# Antibody Fv variants against an X8 domain-containing protein

Target, an X8 domain-containing protein: MANKAALALPLWLLLLSFTSETLLMVHGQEQKTWCVAKPSTEAAALQGILDYACSQVDCSIMEKGCPCSLPDNLINRASIAMNLYYQANGRNRWNCIFRNSALVVVTDPSYGKCIYA

Starting Fv, numbered sequentially along each chain: VH: QVQLVESGGGVVRPGRSLRLSCAASGFTFSDYDMNWVRQAPGKGLEWVAYIDSQRNSKYYRDSVKGRFTISRDDSKNTLYLQMNSLRTEDTAVYYCARTPITGERPSPNDLAMDVWGLGTTVTVSS VL: DIVMTQSPLSLSVTPGEPASISCRSSQSPDPDVLNFYVDWYLQKPGHSPQLLIYLDDFRASGVPDRFSGSGSGTEYTLKISRVEAEDVGVYYCMQNSDYPYTFGQGTKLEIK

In silico complex, binder last:
């Protein structure tokens, strides 16, 4: 049968290689992030965010008939709008503050046919 | 030039009330959210309350909720803290602190308390 | 409430030497959320607190570049590359990601 010592050595080197490449891929490839509203954000704040963000960027993806127009509730609309603003400004974390009403997330918040920018 | 000055502290018995004021000068008061932070003698900092400049949303720590009321009068450039049903554990120096808002666009300073007042002392004892 | 625990609670440093203060949160961020936002304040003896660092690693206006912040997850750090006499006082971290906002218990920095 094969040399057991040789198998142990490659496995250890493979684990080290794997972790190094994984770290390099995370740090060497810009991880995409999104900006979404905190679930606890008050309606008045959400409305202000929606108005502000859509005054700065094109919010047409939320127009009637577009996939992001539903669900038609304020937190969904504000989240889509703040992310449009965040992406248009280069995904800088200070562009996802919105007076402490926003979170930077690393998991794509898209749903159904609504693809977050 | 930018200045926050608290007043209205004093010595009171438990169950009584005090009203703190924080006078602002050297900046456009309505461009800032406002905070109260307290520090018990020999202890650390404790956030107390927050008021939004645009929507008048108010947030409190649980231990003061229902007893304290934060308010502001932008025409007088003044922040207030009405403290009712005072307890001995409310004894502290009370600071007001501003949090900048950029109005129409975010800035790196939107969350931080960039300028603090001098503090006013509240002592609740029998 | 999110508890912020500072370490060490007291620090005695020879002038010109570095110092490091850590701040650990009692809760991890949700796996989807990148990190908490942490500010750092200095309270010099007999004075009001002053902002040093905000949003984890931005220096406030007028703060010397020997002060730096870093961190992610549950662990946040303030570093002073070369301690000077005017740096004495109590250092506080604060999380402002969730209500109520909470401070660490403070780290007193003294000169040897």
């Amino acid at each position: 049968m094969a040399n057991k010592a040789a198998l142990a050595l490659p496995l250890w080197l493979l684990l080290l290689s794997f972790t190094s490449e994984t770290l390099l891929m995370v740090h060497g490839q810009e991880q995409k992030t999104w900006c979404v509203a905190k679930p606890s954000t008050e309606a008045a704040a959400l409305q202000g965010i929606l108005d502000y963000a859509c005054s700065q960027v094109d919010c047409s993806i939320m127009e009637k008939g577009c996939p992001c127009s539903l669900p038609d509730n304020l937190i969904n609309r504000a989240s889509i709008a703040m992310n449009l603003y965040y992406q248009a400004n280069g995904r800088n974390r200070w562009n996802c503050i919105f007076r402490n009403s926003a979170l930077v997330v690393v998991t794509d918040p898209s749903y159904g046919k609504c693809i977050y920018a | 030039q930018v200045q926050l000055v608290e007043s209205g502290g004093g010595v009171v018995r438990p169950g009584r009330s005090l009203r703190l004021s924080c006078a602002a000068s050297g900046f456009t008061f309505s461009d800032y959210d406002m905070n109260w932070v307290r520090q018990a003698p020999g202890k650390g900092l404790e956030w107390v309350a927050y008021i939004d400049s645009q929507r008048n949303s108010k947030y409190y720590r649980d231990s003061v909720k229902g007893r304290f009321t934060i308010s502001r009068d932008d025409s007088k450039n003044t922040l207030y803290l009405q403290m009712n049903s005072l307890r001995t554990e409310d004894t502290a120096v009370y600071y007001c602190a501003r949090t900048p808002i950029t109005g129409e666009r975010p800035s790196p300073n939107d969350l931080a308390m960039d300028v603090w007042g001098l503090g006013t002392t509240v002592t609740v004892s029998s | 409430d999110i508890v912020m625990t500072q370490s060490p609670l007291s620090l005695s440093v020879t002038p010109g030497e570095p110092a490091s203060i850590s701040c650990r949160s009692s809760q991890s961020p949700d796996p989807d959320v990148l990190n908490f936002y942490v500010d750092w304040y200095l309270q010099k003896p007999g004075h009001s607190p002053q902002l040093l660092i905000y949003l984890d690693d931005f220096r406030a206006s007028g703060v010397p570049d020997r002060f730096s912040g870093s961190g992610s997850g549950t662990e946040y750090t303030l570093k002073i590359s070369r301690v000077e006499a005017e740096d004495v006082g109590v250092y506080y971290c604060m999380q402002n990601s969730d209500y109520p906002y909470t401070f660490g218990q403070g780290t007193k920095l003294e000169i040897k």

All structures and binding outcomes here were predicted by computer, and none was measured.

## CDR-H2 and the light-chain loops

The first variant combined heavy Q54L/light L55F. The starting design had no reliable pose, so neither old residue had assignable contacts. Under this variant, predicted interaction with the target was strongly favoured, and it became the template. Heavy L54 rested against target R99, while light F55 lay against target W94 and I97 and made a backbone hydrogen bond to R93. Added nonpolar contact plausibly helped, though neither change was tested alone.

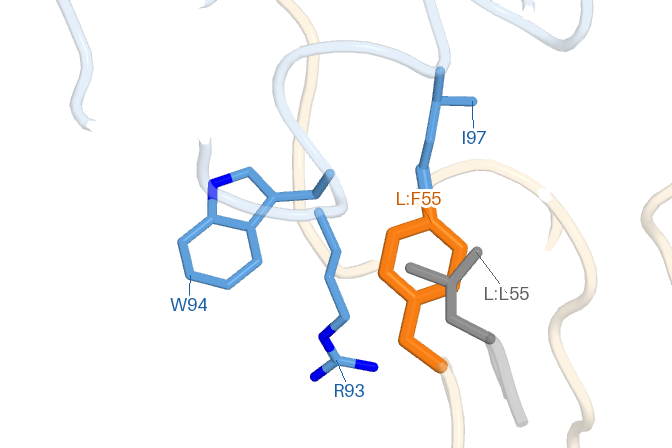
Light L55F, with the old side chain in gray, the new in orange, and target R93, W94 and I97 in blue. Only one of the repeated predictions is pictured each time, with dashes for its possible hydrogen bonds; the text counts only contacts that most of the models share.

Light N35D changed a CDR-L1 residue that hydrogen-bonded to the backbone of target A102 and V104 and touched L103 and V104. Relative to the template, it was predicted to bind far worse. D35 kept only the packing against V104, and light L34 lost its own. Aspartate lacks asparagine's side-chain hydrogen-bond donor, which this target strand probably needed.

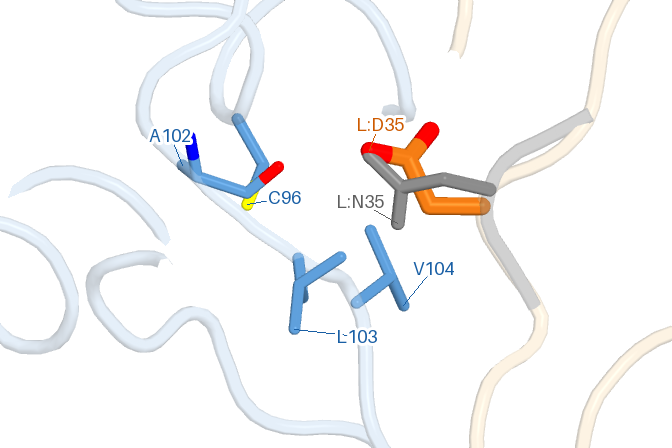
Light N35D beside target C96, A102, L103 and V104.

## CDR-H3 and CDR-L2 at the target helices

Heavy R105F/light D57W replaced an arginine lying against target Y52 and an aspartate salt-bridged to target R93. For modelled binding, the pair was very harmful. No dependable pose emerged. Losing the salt bridge or fitting in new aromatic rings could have been responsible.

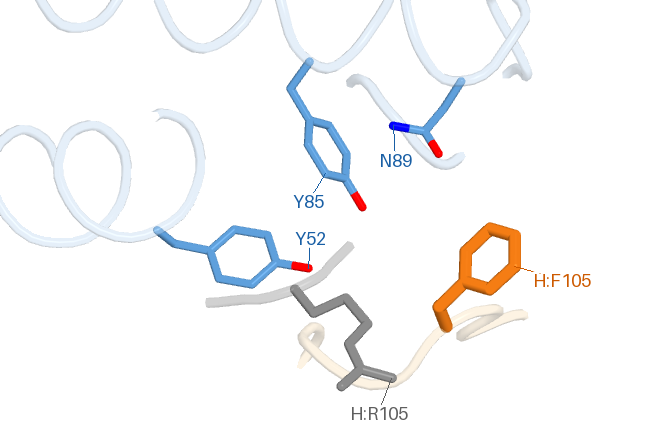
Heavy R105F laid onto the template's pose, near target Y52, Y85 and N89.

Heavy P106Y changed a proline nestled against target Y85, N95 and F98. Grafting it onto the template greatly loosened the predicted grip. Again the complex could not be placed reliably. Tyrosine may have been too large, or the loop may have depended on proline's rigidity.

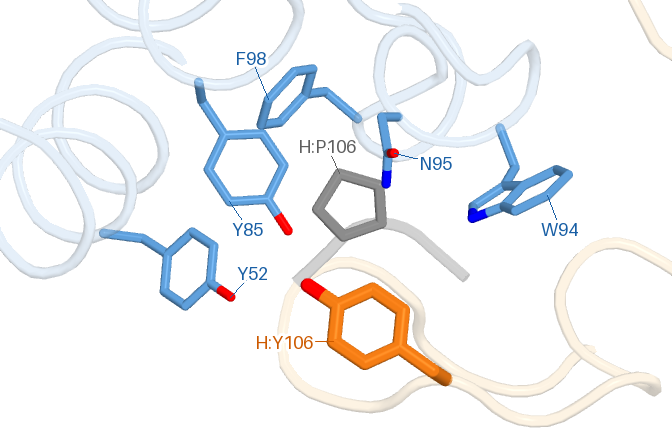
Heavy P106Y laid onto the template's pose, among target Y52, Y85, W94, N95 and F98.

## CDR-H2 around target R99

Heavy D52W replaced an aspartate that formed a salt bridge with target R99. Under this variant, interaction was predicted to be disfavoured. W52 touched target A45 and R99, and heavy S53 gained a backbone hydrogen bond to R99, but heavy L54 and R55 lost their packing against R99 and A45, respectively. The new contacts apparently did not repay the lost charge pairing.

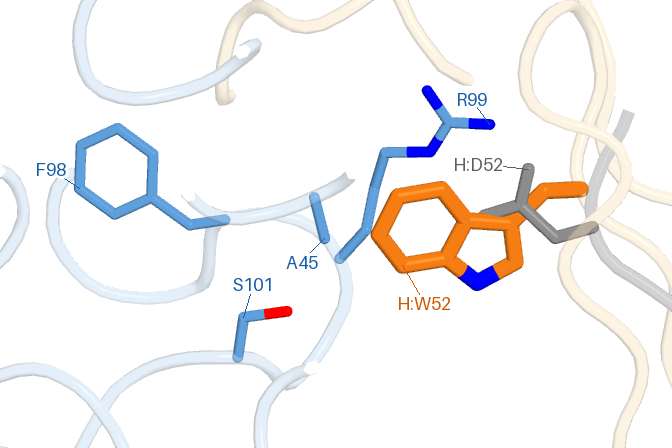
Heavy D52W with target A45, F98, R99 and S101.

Heavy R55I removed an arginine that touched target A44 and A45 and sat near the like-charged target R99. Its computed binding was far worse than the template's. I55 still touched both alanines and heavy S53 hydrogen-bonded to R99, but heavy D52 lost its salt bridge and heavy E104 left target G48. These indirect losses may have outweighed any relief from repulsion.

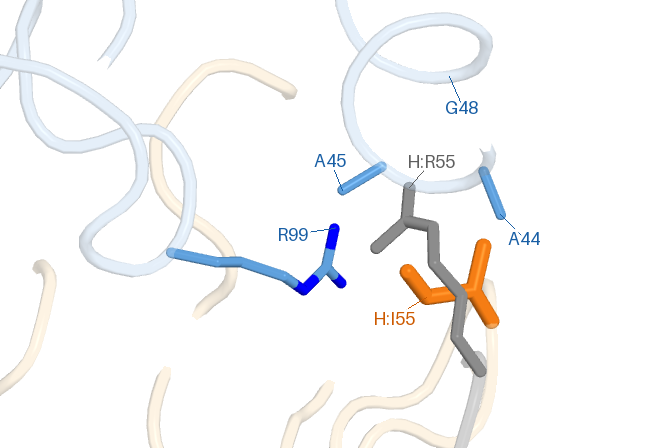
Heavy R55I near target A44, A45, G48 and R99.

Heavy R55G/light N35D changed that same arginine and the asparagine bonded to target A102 and V104. The combination did great harm to predicted binding. G55 made no lasting contact, and D35 touched target L103 and V104 without the hydrogen bonds. Heavy D52 and L54 lost target R99 and heavy E104 lost G48, although heavy S53 reached R99 and light D32 reached V106. N35D had been damaging alone, so glycine's share was unclear.

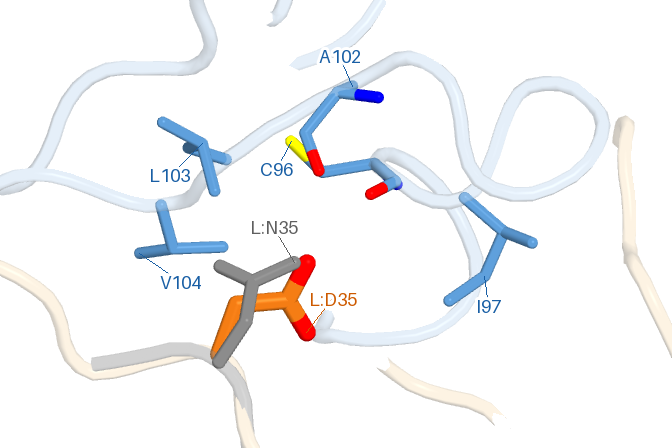
Light N35D with target C96, I97, A102, L103 and V104.

## CDR-L3 and CDR-H2 at the target loops

Light Y99F took the hydroxyl from a tyrosine that only grazed target N100. On the template, it loosened the modelled grip sharply. F99 had no stable target contact, a difference too small to explain the result.

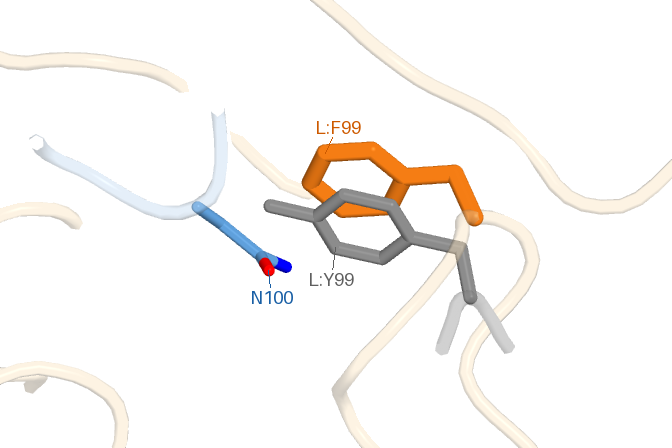
Light Y99F beside target N100.

Heavy D52R/light S97Y altered the aspartate paired with target R99 and a serine with a backbone hydrogen bond to target K38. Predicted interaction was strongly disfavoured. Y97 kept that bond. R52 formed a salt bridge with target E42 and bonded to the R99 backbone, but brought positive charge close to R99, while heavy L54 and R55 lost packing contacts. As with D52W, removing the acid was a likely cost, though Y97 may have contributed.

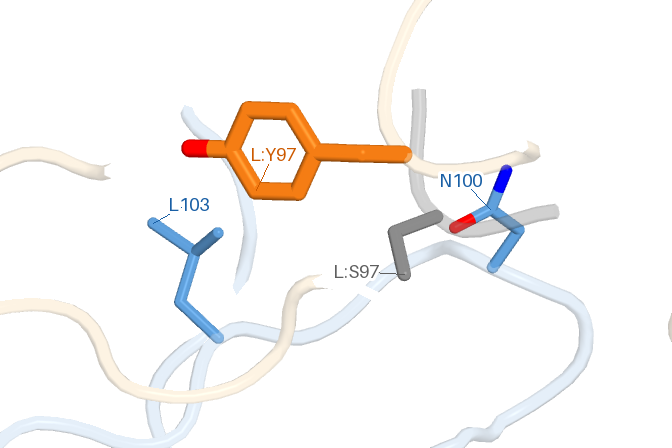
Light S97Y near target N100 and L103.

## CDR-H3 and the CDR2 loops

Heavy P106A shrank the proline that sat against target Y85, N95 and F98. Relative to the template, it was expected to bind far worse. A106 merely brushed target W94 and N95. With both a larger and a smaller residue faring badly, proline's particular shape and stiffness seemed to matter.

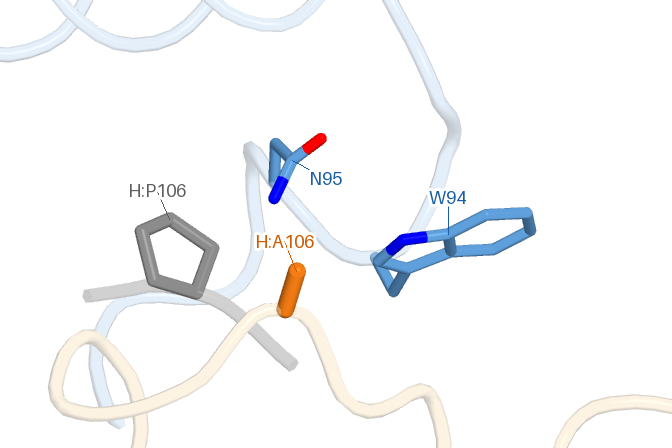
Heavy P106A near target W94 and N95, with the old binder laid onto the new pose.

Heavy E104W replaced a glutamate that touched target G48 and Y52 and formed a salt bridge with R99. For predicted binding it was beneficial, and this variant became the template. W104 spread across target A45, G48, I49, Y52, F98 and R99. Heavy R55 moved from target A44 and A45 to pair with E42 and bond to the R99 backbone, while heavy S57 lost its hydrogen bond to E42. The broad indole probably suited this largely nonpolar helix face, and R99 still had heavy D52 as a partner.

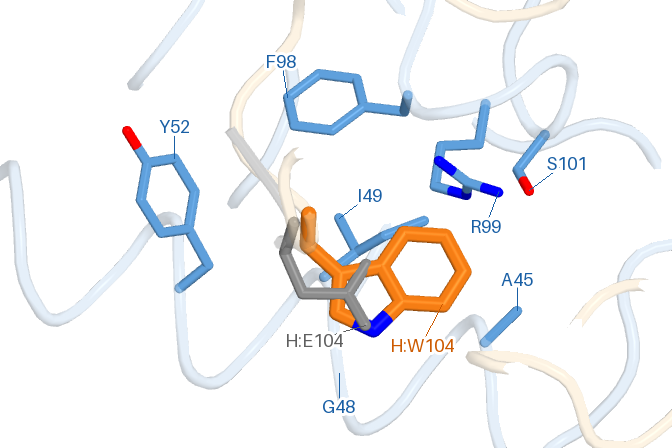
Heavy E104W among target A45, G48, I49, Y52, F98, R99 and S101.

Heavy R55D/heavy D110W changed the arginine now engaging target E42, R99 and S101, and an aspartate touching target I97. Adding the pair to the template greatly weakened its computed grip. D55 held no steady contact, while W110 touched target I97 and R99. Heavy W104 lost target F98, and light N35 gained packing against V104. An acid near E42 may have been repelled, or the added tryptophan may have disturbed CDR-H3.

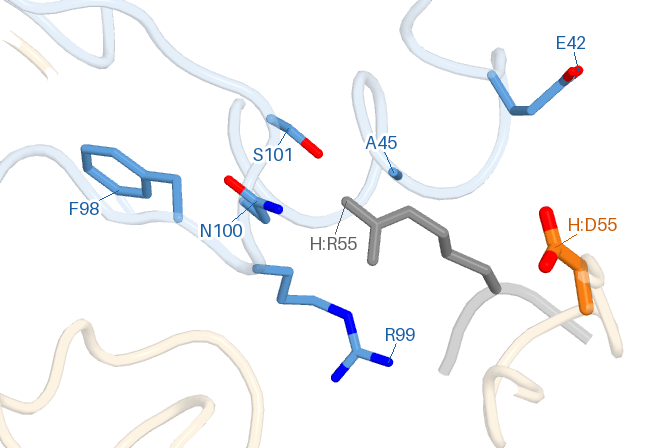
Heavy R55D with target E42, A45, F98, R99, N100 and S101.

Heavy R55I/light F55L changed that arginine again, along with the phenylalanine against target R93, W94 and I97. Under this variant, modelled interaction was favoured, and both changes entered the template. Heavy I55 touched target E42, A44 and A45, and light L55, the starting residue, kept R93 and W94 but not I97. Heavy S57 regained its bond to E42, and heavy I101 and L111 met R99 and I97, respectively. Heavy W104 lost packing against F98, as did light L34 against V104. Since R55I alone had fared badly, its effect probably depended on heavy W104 or light L55, unless the light change supplied the gain.

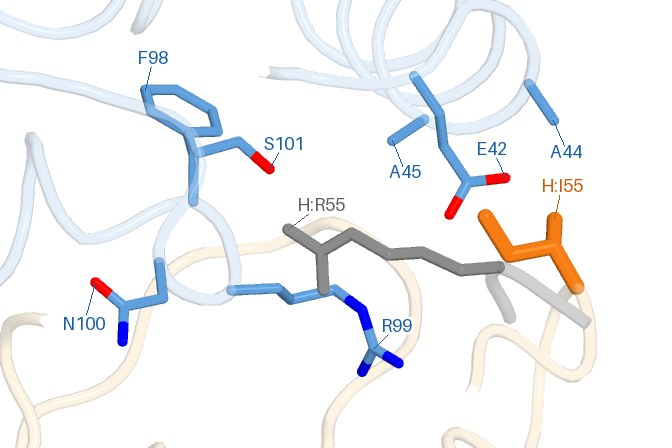
Heavy R55I with target E42, A44, A45, F98, R99, N100 and S101.

## The light-chain loops and neighbouring CDR-H3

Light D32L replaced an aspartate that hydrogen-bonded to target T107 and met V106 through both packing and a backbone-to-backbone bond. It was predicted to bind about the same as the template and was not kept. L32 preserved both V106 contacts but lost T107, and light L34 regained packing against target V104. The backbone seemed to matter more here than the side chain.

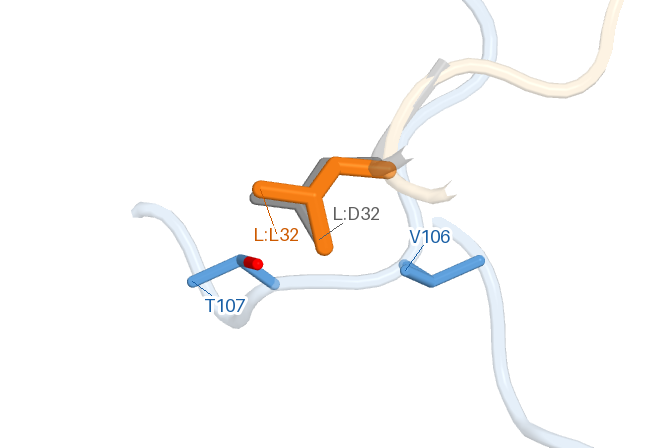
Light D32L beside target V106 and T107.

Heavy P106Y/light V33F changed the proline against target Y85, N95 and F98 and a valine touching target L103. For computed binding, this was very harmful. Y106 lay against target W94 and I97 instead, and F33 touched L103 and V105. Light L34 and Y37 gained packing, but heavy I55 lost target E42 and light D98 lost its salt bridge to target K38. The earlier single changes pointed to proline's removal as the likely cause.

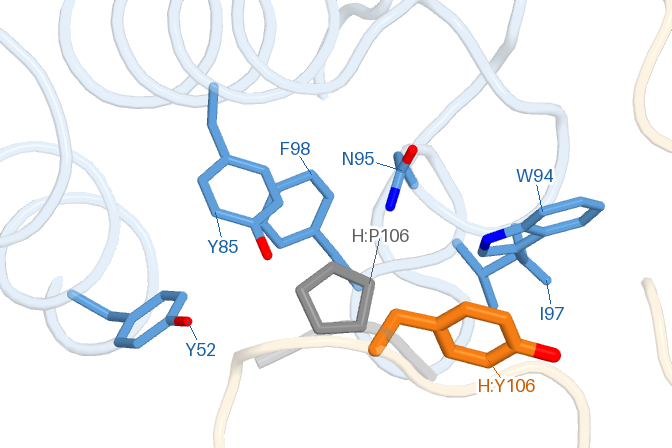
Heavy P106Y among target Y52, Y85, W94, N95, I97 and F98.

Light F58N/light S97Y replaced a phenylalanine resting on target W94 and the serine backbone-bonded to target K38. Grafting them onto the template loosened its predicted grip. N58 scarcely reached target R93, while Y97 kept its bond and added contact with L103. Light L34 gained packing against target V104, but light N96 lost its backbone bond to N100 and light D98 its salt bridge to K38. Either the missing aromatic contact or a shifted CDR-L3 could have accounted for the decline.

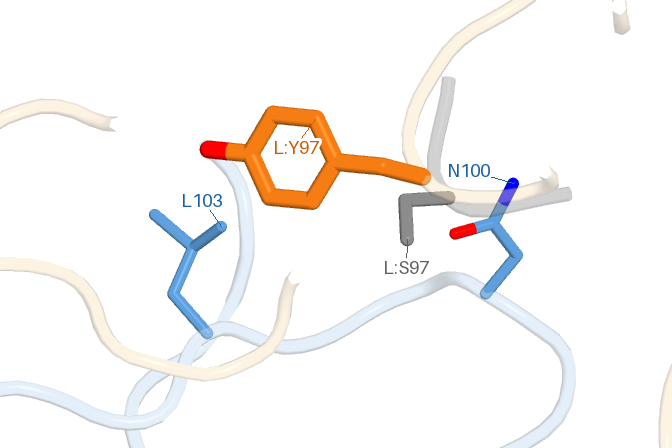
Light S97Y with target N100 and L103.

## The whole interface

The best design overall carried heavy Q54L/R55I/E104W, with the light chain back at its starting sequence, and was predicted to bind far better than the start.

Its sequence: VH: QVQLVESGGGVVRPGRSLRLSCAASGFTFSDYDMNWVRQAPGKGLEWVAYIDSLINSKYYRDSVKGRFTISRDDSKNTLYLQMNSLRTEDTAVYYCARTPITGWRPSPNDLAMDVWGLGTTVTVSS VL: DIVMTQSPLSLSVTPGEPASISCRSSQSPDPDVLNFYVDWYLQKPGHSPQLLIYLDDFRASGVPDRFSGSGSGTEYTLKISRVEAEDVGVYYCMQNSDYPYTFGQGTKLEIK

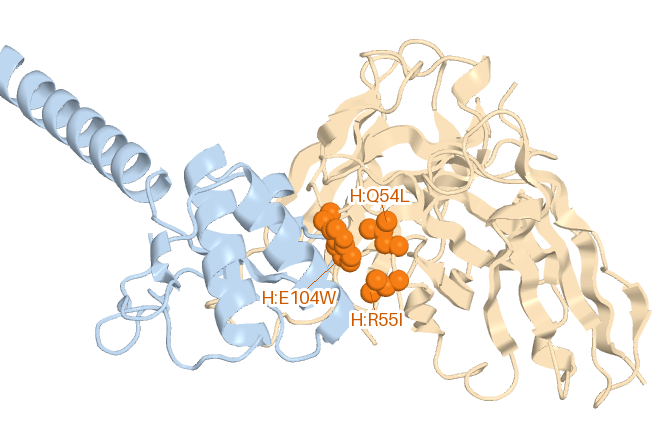
The whole complex, with the target in pale blue, the binder in pale orange and the side chains that differ from the start as orange spheres.

In the heavy chain, the predictions favoured a large aromatic at 104 against the target helix bearing A45 to Y52, and proline at 106 against target Y85, N95 and F98. Target R99 was best served by an acid at heavy 52, supported by heavy D33 and nonpolar contact from heavy L54. Isoleucine at heavy 55 was favoured only alongside heavy W104 and light L55.

In the light chain, they favoured N35 for hydrogen bonding to the target strand at A102 and V104, while position 32 tolerated leucine. The best model also paired light D56 and D57 with target R93, light D98 with target K38, and light F58 with target W94, though no single change tested these.

The predictions argued against replacing heavy D52 or P106, placing an acid at light 35, or removing the hydroxyl of light Y99, despite its slight contact. Aromatics at heavy 105 or 110 and light 33, 57 or 97, and glycine or aspartate at heavy 55, appeared only in unfavourable pairs, so the case against each was less certain.